# Design review of a minibinder against KipR

This site on KipR, an HTH-type transcriptional regulator from Bacillus subtilis, posed a problem of mixed chemistry. A strand edge offered backbone hydrogen bonds, valine and aromatic side chains offered nonpolar surface, and the nearby loops carried polar groups that are costly to bury without a partner. A 70-residue minibinder had to accommodate all of these with one small fold.

Target sequence: MQNKNKTVVKSMALLNLFLHKPSLTLSELVSLTGMPKTSVHRMVSSLEEMGFLSRDASGAYSLGLVFLEFGQLVADRLDIRKIAKPVMEELCREVDEAVQLIMRDGNEAIYVEKIEGTQTVRLYTAIGRRSPLYAGACARSILSFLPREEIEAYIKQTELISIGSGTITDPEKLLQEIDASVQNGYTVSYSELENYTAAIGAPIFNHERQVAAGISIAGFEARFTEDRLPYLTEKVKDAALQISRKIGYT

Starting binder sequence: MKLLLDFIIDRTVPDPVAVVREIQDMQKEQVRKRGEDDSGVTAVLDREANGNWHTRVFLVDGPGEIIVNR

Predicted starting complex, target first:
Amino acid sequence: MQNKNKTVVKSMALLNLFLHKPSLTLSELVSLTGMPKTSVHRMVSSLEEMGFLSRDASGAYSLGLVFLEFGQLVADRLDIRKIAKPVMEELCREVDEAVQLIMRDGNEAIYVEKIEGTQTVRLYTAIGRRSPLYAGACARSILSFLPREEIEAYIKQTELISIGSGTITDPEKLLQEIDASVQNGYTVSYSELENYTAAIGAPIFNHERQVAAGISIAGFEARFTEDRLPYLTEKVKDAALQISRKIGYT
Amino acid sequence: MKLLLDFIIDRTVPDPVAVVREIQDMQKEQVRKRGEDDSGVTAVLDREANGNWHTRVFLVDGPGEIIVNR
């Protein structure tokens, strides 16, 4: 995109750091952005004045309450979260892996709900995190079950960038994996977004038989053993179907 | 800055820094295998109110480290 407003782009990049750590000092912001201290100071001061950042007594910054107002307006539109959550909770009890609900936003997937497992070392996925549709089992559970013409258009227009060690970067291999996922009714990934992780996903269909969302389980790869996979895939597919039926899929 | 891994270490784990150091080393290996500079692999541990550690591993443009925030 040409003619981007550089100040807006940098301000959003700075705000995006808070997606990963909710409280950051000026020193941390300088370190993480690599920007000059004076530039960071002016930027955070402006964002604070506008309500997009707040500063505590120690001088650490956090996202401001304006984002709560925006977030609630968005959340009020998301009926599927309420419908899916009890099914996601039962799935998590059955498999004890993180359970994730994602929706499509353009050419990306966005995580809109989660249930955490109980393992002593376990994956965390922030609500609001985005990924490309091609990477990881959760996002591909949407991509794989779109109309074929739309899948092919997406692949033609998208640069398949390596994100994790297992990311599929060859368009022909991606189509093969999509075809397998359609035949099996689920998606699977190993190290596609985060190294040494695995995920299994399945599509959620609405009353028009269109993919409305995806549900997945995700965890450390070592827990997704070959003898466990049939059980895990059955449970994810069952959860996806239960949610689909609740939103009118027949 | 690129997030490599986002995870929780339960409060019952006796040496969370040792767990993180092992994970940091594993992430460095994968960054090297991709042909990228692994010198910026940084882990940040944040103590949660319940005693758990919310841990994130990043690839940053500066020198890598382990940051512990109690």
């Amino acid at each position: 995109m040409q003619n981007k407003n550089k100040t807006v782009v940098k301000s959003m990049a700075l705000l995006n750091l808070f997606l990963h750590k909710p409280s950051l000092t000026l020193s941390e912001l300088v370190s993480l952005t690599g920007m000059p201290k004076t530039s960071v100071h002016r930027m955070v001061s402006s964002l604070e004045e506008m309500g997009f950042l707040s500063r505590d007594a120690s001088g650490a910054y956090s996202l401001g309450l304006v984002f709560l107002e925006f977030g609630q307006l968005v959340a009020d539109r998301l009926d599927i979260r309420k419908i899916a959550k009890p099914v996601m909770e039962e799935l998590c009890r059955e498999v004890d892996e993180a359970v994730q609900l994602i929706m499509r936003d353009g050419n990306e997937a966005i995580y809109v709900e989660k249930i955490e497992g109980t393992q002593t070392v376990r994956l965390y996925t922030a609500i609001g995190r985005r990924s490309p549709l091609y990477a990881g089992a959760c996002a591909r559970s949407i991509l794989s079950f779109l109309p074929r013409e739309e899948i092919e258009a997406y692949i033609k227009q998208t640069e398949l960038i390596s994100i994790g060690s297992g990311t599929i970067t060859d368009p022909e291999k991606l189509l093969q994996e999509i075809d397998a996922s359609v035949q099996n009714g689920y998606t699977v990934s190993y190290s596609e977004l985060e190294n040494y992780t695995a995920a299994i996903g399945a599509p959620i269909f609405n009353h028009e038989r269109q993919v409305a969302a995806g549900i997945s389980i995700a965890g450390f790869e070592a827990r997704f053993t070959e003898d466990r996979l049939p059980y895990l895939t059955e449970k994810v597919k069952d959860a996806a179907l239960q949610i689909s039926r609740k939103i009118g899929y027949t | 800055m690129k997030l490599l891994l986002d995870f929780i270490i339960d409060r019952t784990v006796p040496d969370p820094v040792a767990v993180v150091r092992e994970i940091q080393d594993m992430q460095k290996e994968q960054v090297r295998k991709r042909g990228e500079d692994d010198s910026g692999v940084t882990a940040v541990l944040d103590r949660e109110a319940n005693g758990n550690w919310h841990t994130r591993v990043f690839l940053v443009d500066g020198p890598g480290e382990i940051i512990v925030n109690r």

All structures and binding outcomes here were predicted by computation, and none was measured.

In the starting model, the binder's first strand paired with the target's backbone at T120, R122 and Y124, while its first helix reached the target's loops around S165 and Y196. Each trial made swaps in the parent sequence, meaning the best design up to that point, and was compared with it. Swap positions always refer to the binder.

1. The swaps were F to Y at position 7 and D to G at position 10. F7, in the first strand, had rested against the target's V121 and F220. D10, in the following loop, had paired with the backbone of target T120 and formed a salt bridge with target R122. With these swaps, the binder was predicted to hold the target far less firmly, and the parent sequence stayed. No reliable pose emerged, so contacts could not explain the result. A hydroxyl on nonpolar surface, a lost charge pair and a looser loop were all plausible costs.

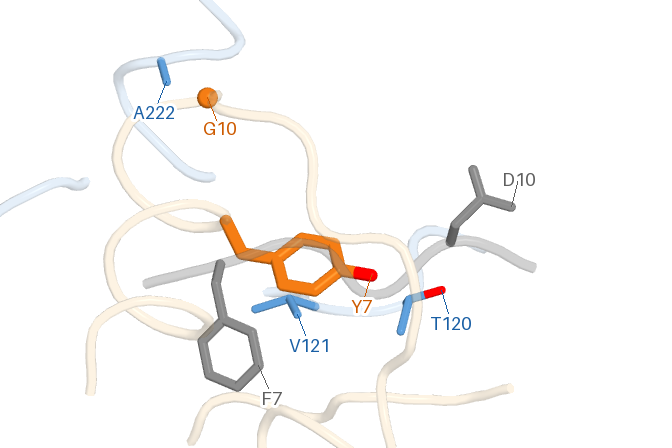
F to Y at position 7 and D to G at position 10 near target T120, V121 and A222, with the old binder laid onto the new pose, old side chains gray, new ones orange and target residues blue. Throughout, dashed lines are the polar contacts of just the one model drawn; only those that persist from model to model count as bonds in the text.

2. This trial changed Q to N at position 27, in the first helix, and N to K at position 52, in the third strand. Q27 had only grazed the target's N195 and Y196, as N52 had the target's R122. The computed call was that binding was slightly up, and both swaps were carried forward. N27 hydrogen-bonded to target N195, and binder L4 gained a backbone bond to the same residue. K52 formed a salt bridge with target E116 but sat near target R122, whose like charge may have limited the gain.

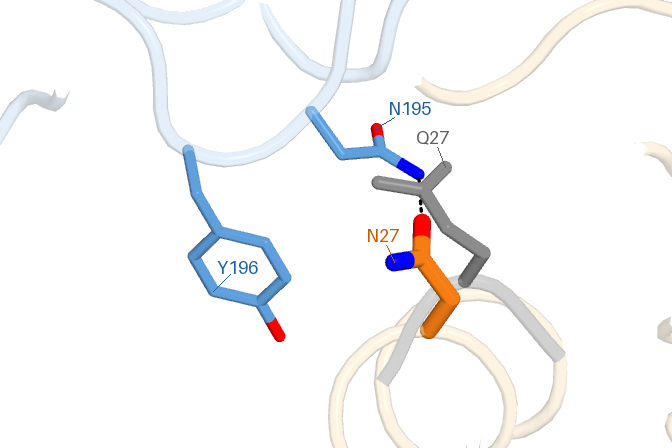
Q to N at position 27, beside target N195 and Y196.

3. The helix received N to Q at position 27 and Q to G at position 30. N27 had bonded to target N195, while Q30 had hydrogen-bonded to target S165 and Y196 and lain against N195 and Y196. Under these swaps, the modelled interface became weaker, and neither was kept. Q27 reached the backbone of target N195, but G30 scarcely met Y196, and binder L4, D6 and M26 lost backbone hydrogen bonds to the target. Removing the side chain at position 30 with little to replace its contacts probably contributed.

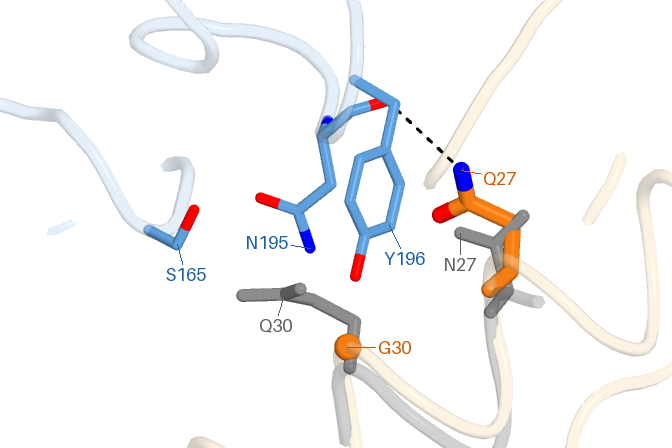
Q to G at position 30 and N to Q at position 27, with target S165, N195 and Y196.

4. The swaps were K to R at position 2, N to Q at position 27, E to D at position 29 and R to M at position 34. K2 had bonded to the backbone of target I163 and N27 to target N195. E29 had no lasting contact, and R34 had brushed target S165. The predictions made this binder slightly superior to the parent sequence, which it replaced. M34 settled against target G164 and S165, Q27 bonded to the backbone of target N195, and R2 and D29 made only faint contact. Binder R56 and F58 also met target P22 and H20, respectively. The added packing may have outweighed the lost hydrogen bonds, though no swap was isolated.

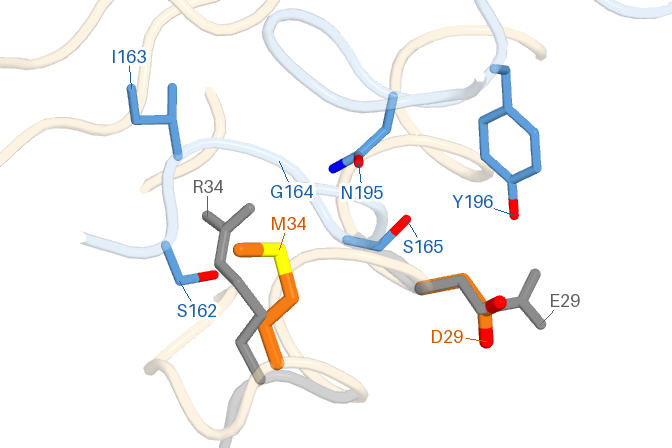
R to M at position 34 and E to D at position 29 near target G164, S165 and Y196, with the old binder laid onto the new pose.

5. This trial paired T to S at position 12 with Q to G at position 30. T12, in a loop, had skimmed target T120, and Q30 had sat among target S165, N195 and Y196. The binder was predicted to hold the target slightly less firmly, so the swaps were dropped. S12 behaved much like threonine, whereas G30 gave up the glutamine's hydrogen bonds. Binder D10 lost its salt bridge to target R122, and packing on target V121 and F220 thinned. A new salt bridge from binder D6 to target R129 may have softened these losses.

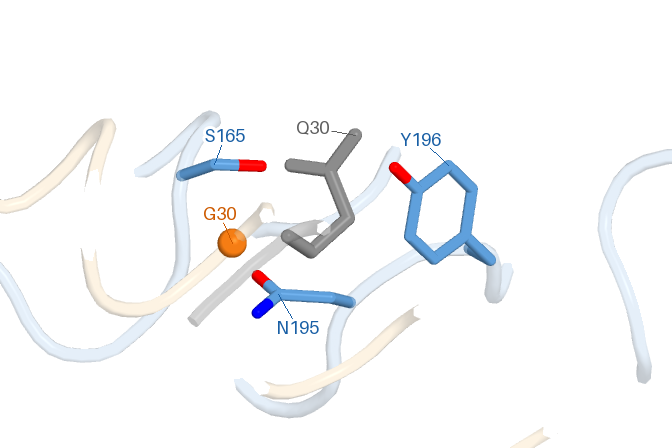
Q to G at position 30, facing target S165, N195 and Y196.

6. The swaps were I to W at position 8 and V to D at position 19. I8 had paired with the backbone of target R122 and leaned on R122 and Y124, while V19, in the helix, had touched target V121. The computed call was that binding was sharply down, and the parent sequence stood. The binder could not be placed with confidence. Tryptophan may have crowded the paired strands, or aspartate may have put a charge against nonpolar surface.

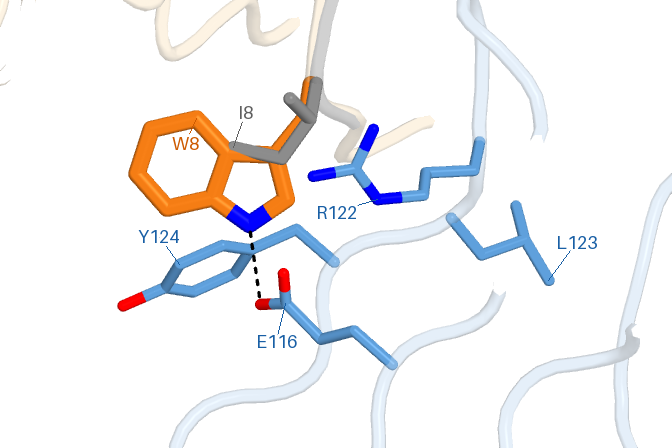
I to W at position 8, with target E116, R122, L123 and Y124.

7. This trial changed M to E at position 1 and Q to Y at position 27. The terminal M1 had lightly touched target H20 and K21, and Q27 had bonded to the backbone of target N195. The predicted interface became weaker, and neither swap was retained. E1 found no steady partner, while Y27 kept the bond and added packing against target N195 and Y196. However, binder Q30 lost its bond to target S165, M34 left target G164, and D10 lost its salt bridge. The larger ring may have gained its contacts at its neighbours' expense.

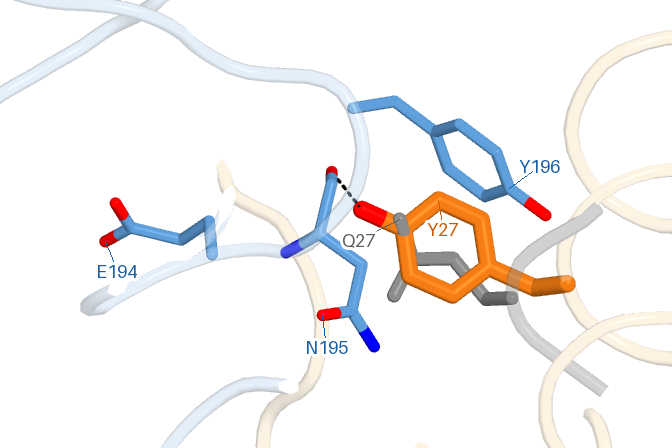
Q to Y at position 27, beside target E194, N195 and Y196.

8. The swaps were F to Y at position 7 and Q to W at position 30. F7 had covered target V121 and F220, and Q30 had hydrogen-bonded to target S165 and Y196. In predicted binding, the variant was far inferior to the parent sequence and was set aside. W30 spread across target I163, G164, S165 and N195 without those bonds. Y7 still met target V121, but both it and binder L5 lost target F220. Bulk in the helix, the added hydroxyl or both may have shifted the strand off that ring.

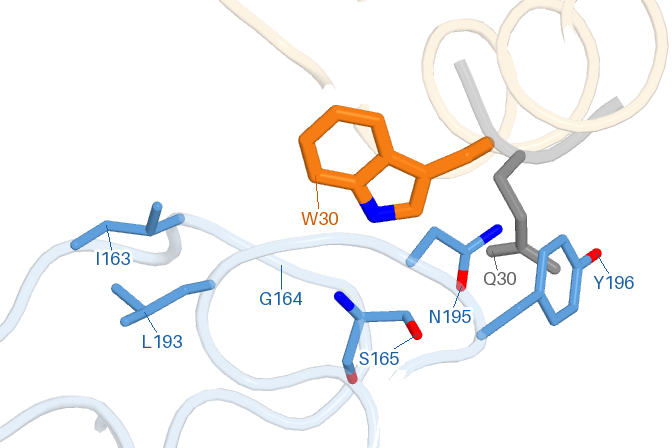
Q to W at position 30, with target I163, G164, S165, N195 and Y196.

9. This trial combined T to S at position 12 with K to N at position 52. T12 had grazed target T120, and K52, now without its salt bridge, had lain near the positive target R122. The binder was predicted to hold the target slightly more firmly and became the parent sequence. S12 and N52 made only glancing contact with those same residues, while binder V19, R56 and F58 lost their packing on the target. No new contact explained the gain, but relief of charge repulsion was a plausible cause.

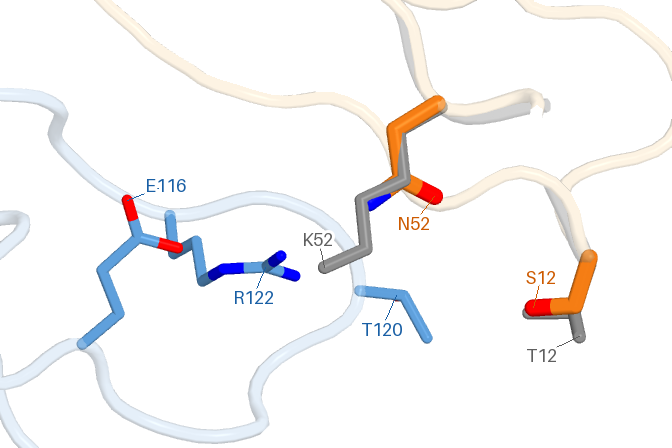
K to N at position 52 and T to S at position 12, near target E116, T120 and R122.

10. The first strand received R to V at position 2, L to Y at position 4 and I to H at position 9, and the helix Q to L at position 27. R2 had brushed target I163, L4 target E194 and N195, and I9 target T120, while Q27 had bonded to the backbone of target N195. The computed call was that binding was steeply down, and nothing was carried forward. Without a dependable pose, the cause stayed open. Leucine could not supply the side-chain hydrogen bond, and the strand swaps may have disturbed the binder's own fold.

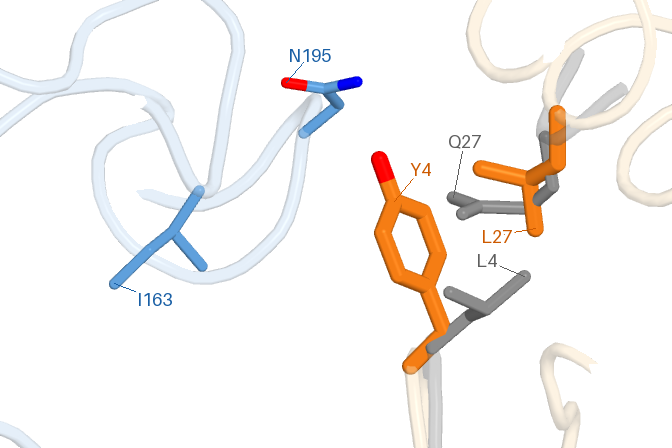
L to Y at position 4 and Q to L at position 27 near target I163 and N195, with the old binder laid onto the new pose.

11. The swaps were I to L at position 8, V to H at position 13, Q to Y at position 27 and Q to L at position 30. I8 had lain along target R122 and Y124, and the loop residue V13 had skimmed target T120. The glutamines had bonded to target N195, S165 and Y196. The modelled interface became much weaker, and the parent sequence remained. L8 preserved the strand contacts, H13 pressed on target T120, and Y27 and L30 both lay against target N195 and Y196. Yet the hydrogen bonds from position 30 vanished and binder M34 left target G164 and S165, suggesting that extra bulk displaced the helix.

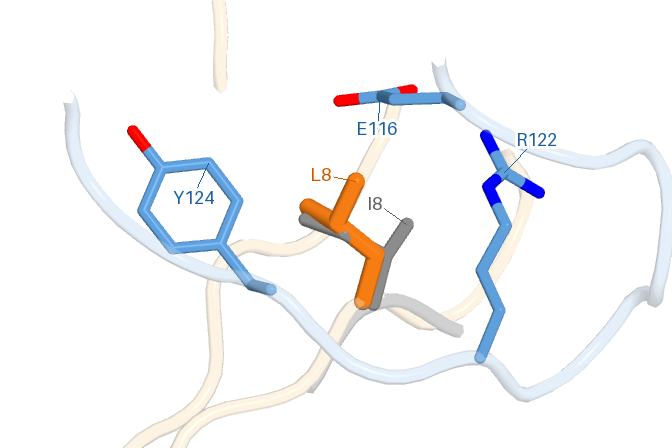
I to L at position 8, beside target E116, R122 and Y124.

12. This trial changed M to R at position 34 and L to M at position 45. M34 had rested on target G164 and S165, while L45, in the second strand, had no steady target contact. Predicted binding was about on par with the parent sequence, which was kept. R34 hydrogen-bonded to target S162 and the backbone of G164 and lay against S165, and M45 stayed out of the interface. Arginine's polar contacts apparently made an even trade for methionine's packing.

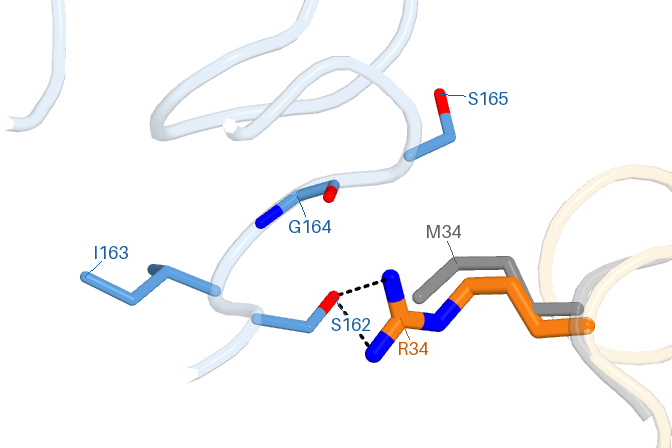
M to R at position 34 near target S162, I163, G164 and S165, with the old binder laid onto the new pose.

13. The swaps were D to M at position 6, I to S at position 9, D to Y at position 10 and H to M at position 54. D6 had made backbone bonds to target Y124 and E194. D10 had paired with target T120, which I9 grazed, and H54, in the third strand, had leaned on target Y124. The binder was predicted to hold the target far less firmly, and the swaps were discarded. No trustworthy pose was available to explain why. Although backbone bonds need no particular side chain, these swaps may have unsettled the strand that presented them.

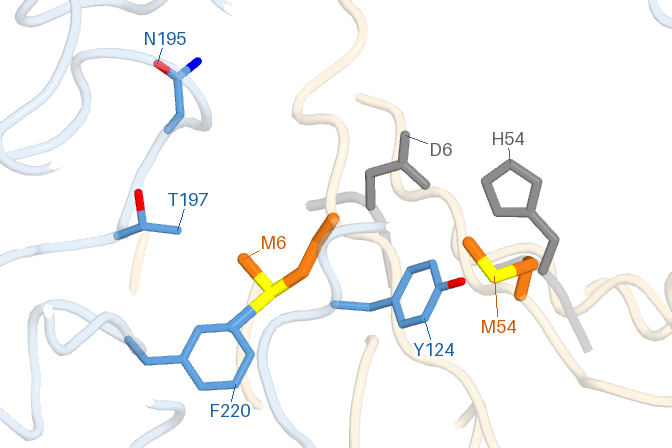
D to M at position 6 and H to M at position 54 near target Y124, N195, T197 and F220, with the old binder laid onto the new pose.

14. The helix received I to H at position 23 and Q to G at position 30. I23 had scarcely reached target V121, while Q30 had bonded to target S165 and Y196 and lain against N195. The computed call was that binding was up, and both swaps were carried forward. H23 packed against target F220, binder V19 regained target V121, and binder D29 and K33 hydrogen-bonded to target Y196. G30 made little contact, and binder D6 lost its bond to target E194. Since glycine here had accompanied losses in trials 3 and 5, its effect probably depended on context, with H23 perhaps seating the helix so that neighbours could take over the bonding.

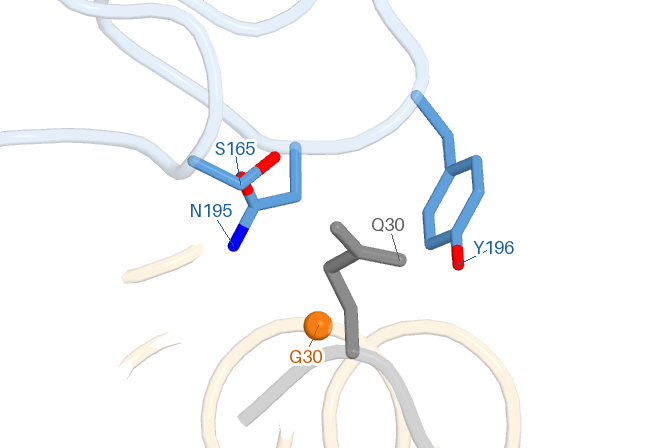
Q to G at position 30, near target S165, N195 and Y196.

15. The swaps were F to Y at position 7 and M to A at position 34. F7 had touched target V121 and F220, and M34 target G164 and S165. The predicted interface became weaker, and neither swap was kept. Y7 retained both partners, but A34 only brushed target S162, and binder K33 lost its bond to target Y196. New contacts from binder M1, R2 and D6 did not make up the difference. Alanine was probably too short to cover the loop, and the tyrosine hydroxyl may have added a burial cost.

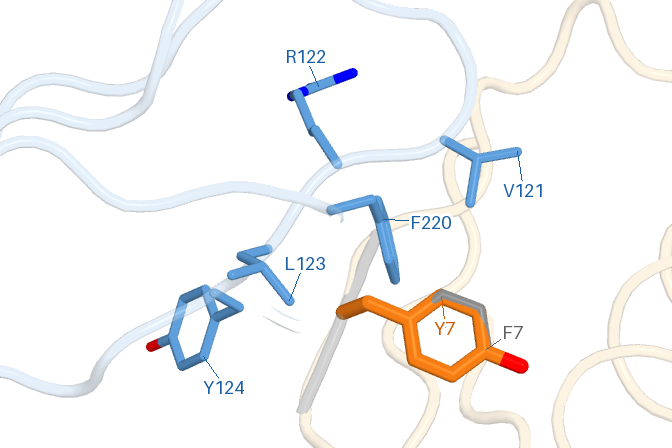
F to Y at position 7 near target V121, L123 and F220, with the old binder laid onto the new pose.

The best design came from trial 14. Its modelled interface was confident, and its predicted binding was far better than that of the start. It differed from the start by K to R at position 2, T to S at position 12, I to H at position 23, E to D at position 29, Q to G at position 30 and R to M at position 34.

Final binder sequence: MRLLLDFIIDRSVPDPVAVVREHQDMQKDGVRKMGEDDSGVTAVLDREANGNWHTRVFLVDGPGEIIVNR

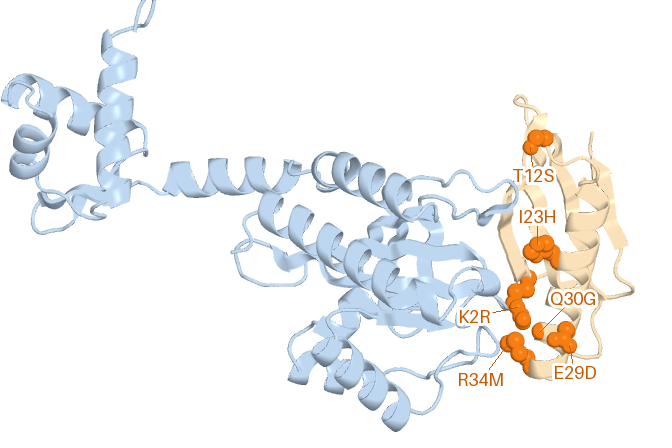
The whole final complex, with the target pale blue, the binder pale orange and side chains that differ from the start as orange spheres.

The predictions favored a binder whose D6, I8 and D10 paired with the backbone of target Y124, R122 and T120, with binder H54 also resting on Y124. They favored covering target V121 and F220 with the binder's nonpolar L5, F7 and V19 and the ring of H23. Along the helix, they favored M26 against target Y196, an amide at position 27 for target N195, and a long side chain, methionine or arginine, at position 34 for the target's G164 and S165 loop. Target Y196 had a hydrogen-bond partner in every retained design, either binder Q30 or, alongside H23 and G30, binder D29 and K33.

The predictions went against variants with tyrosine at position 7 or 27, tryptophan or leucine at position 30, alanine at position 34, tryptophan at position 8 together with aspartate at position 19, or extensive changes in and around the first strand. Every trial combined swaps, so these cautions applied most securely to the combinations tried.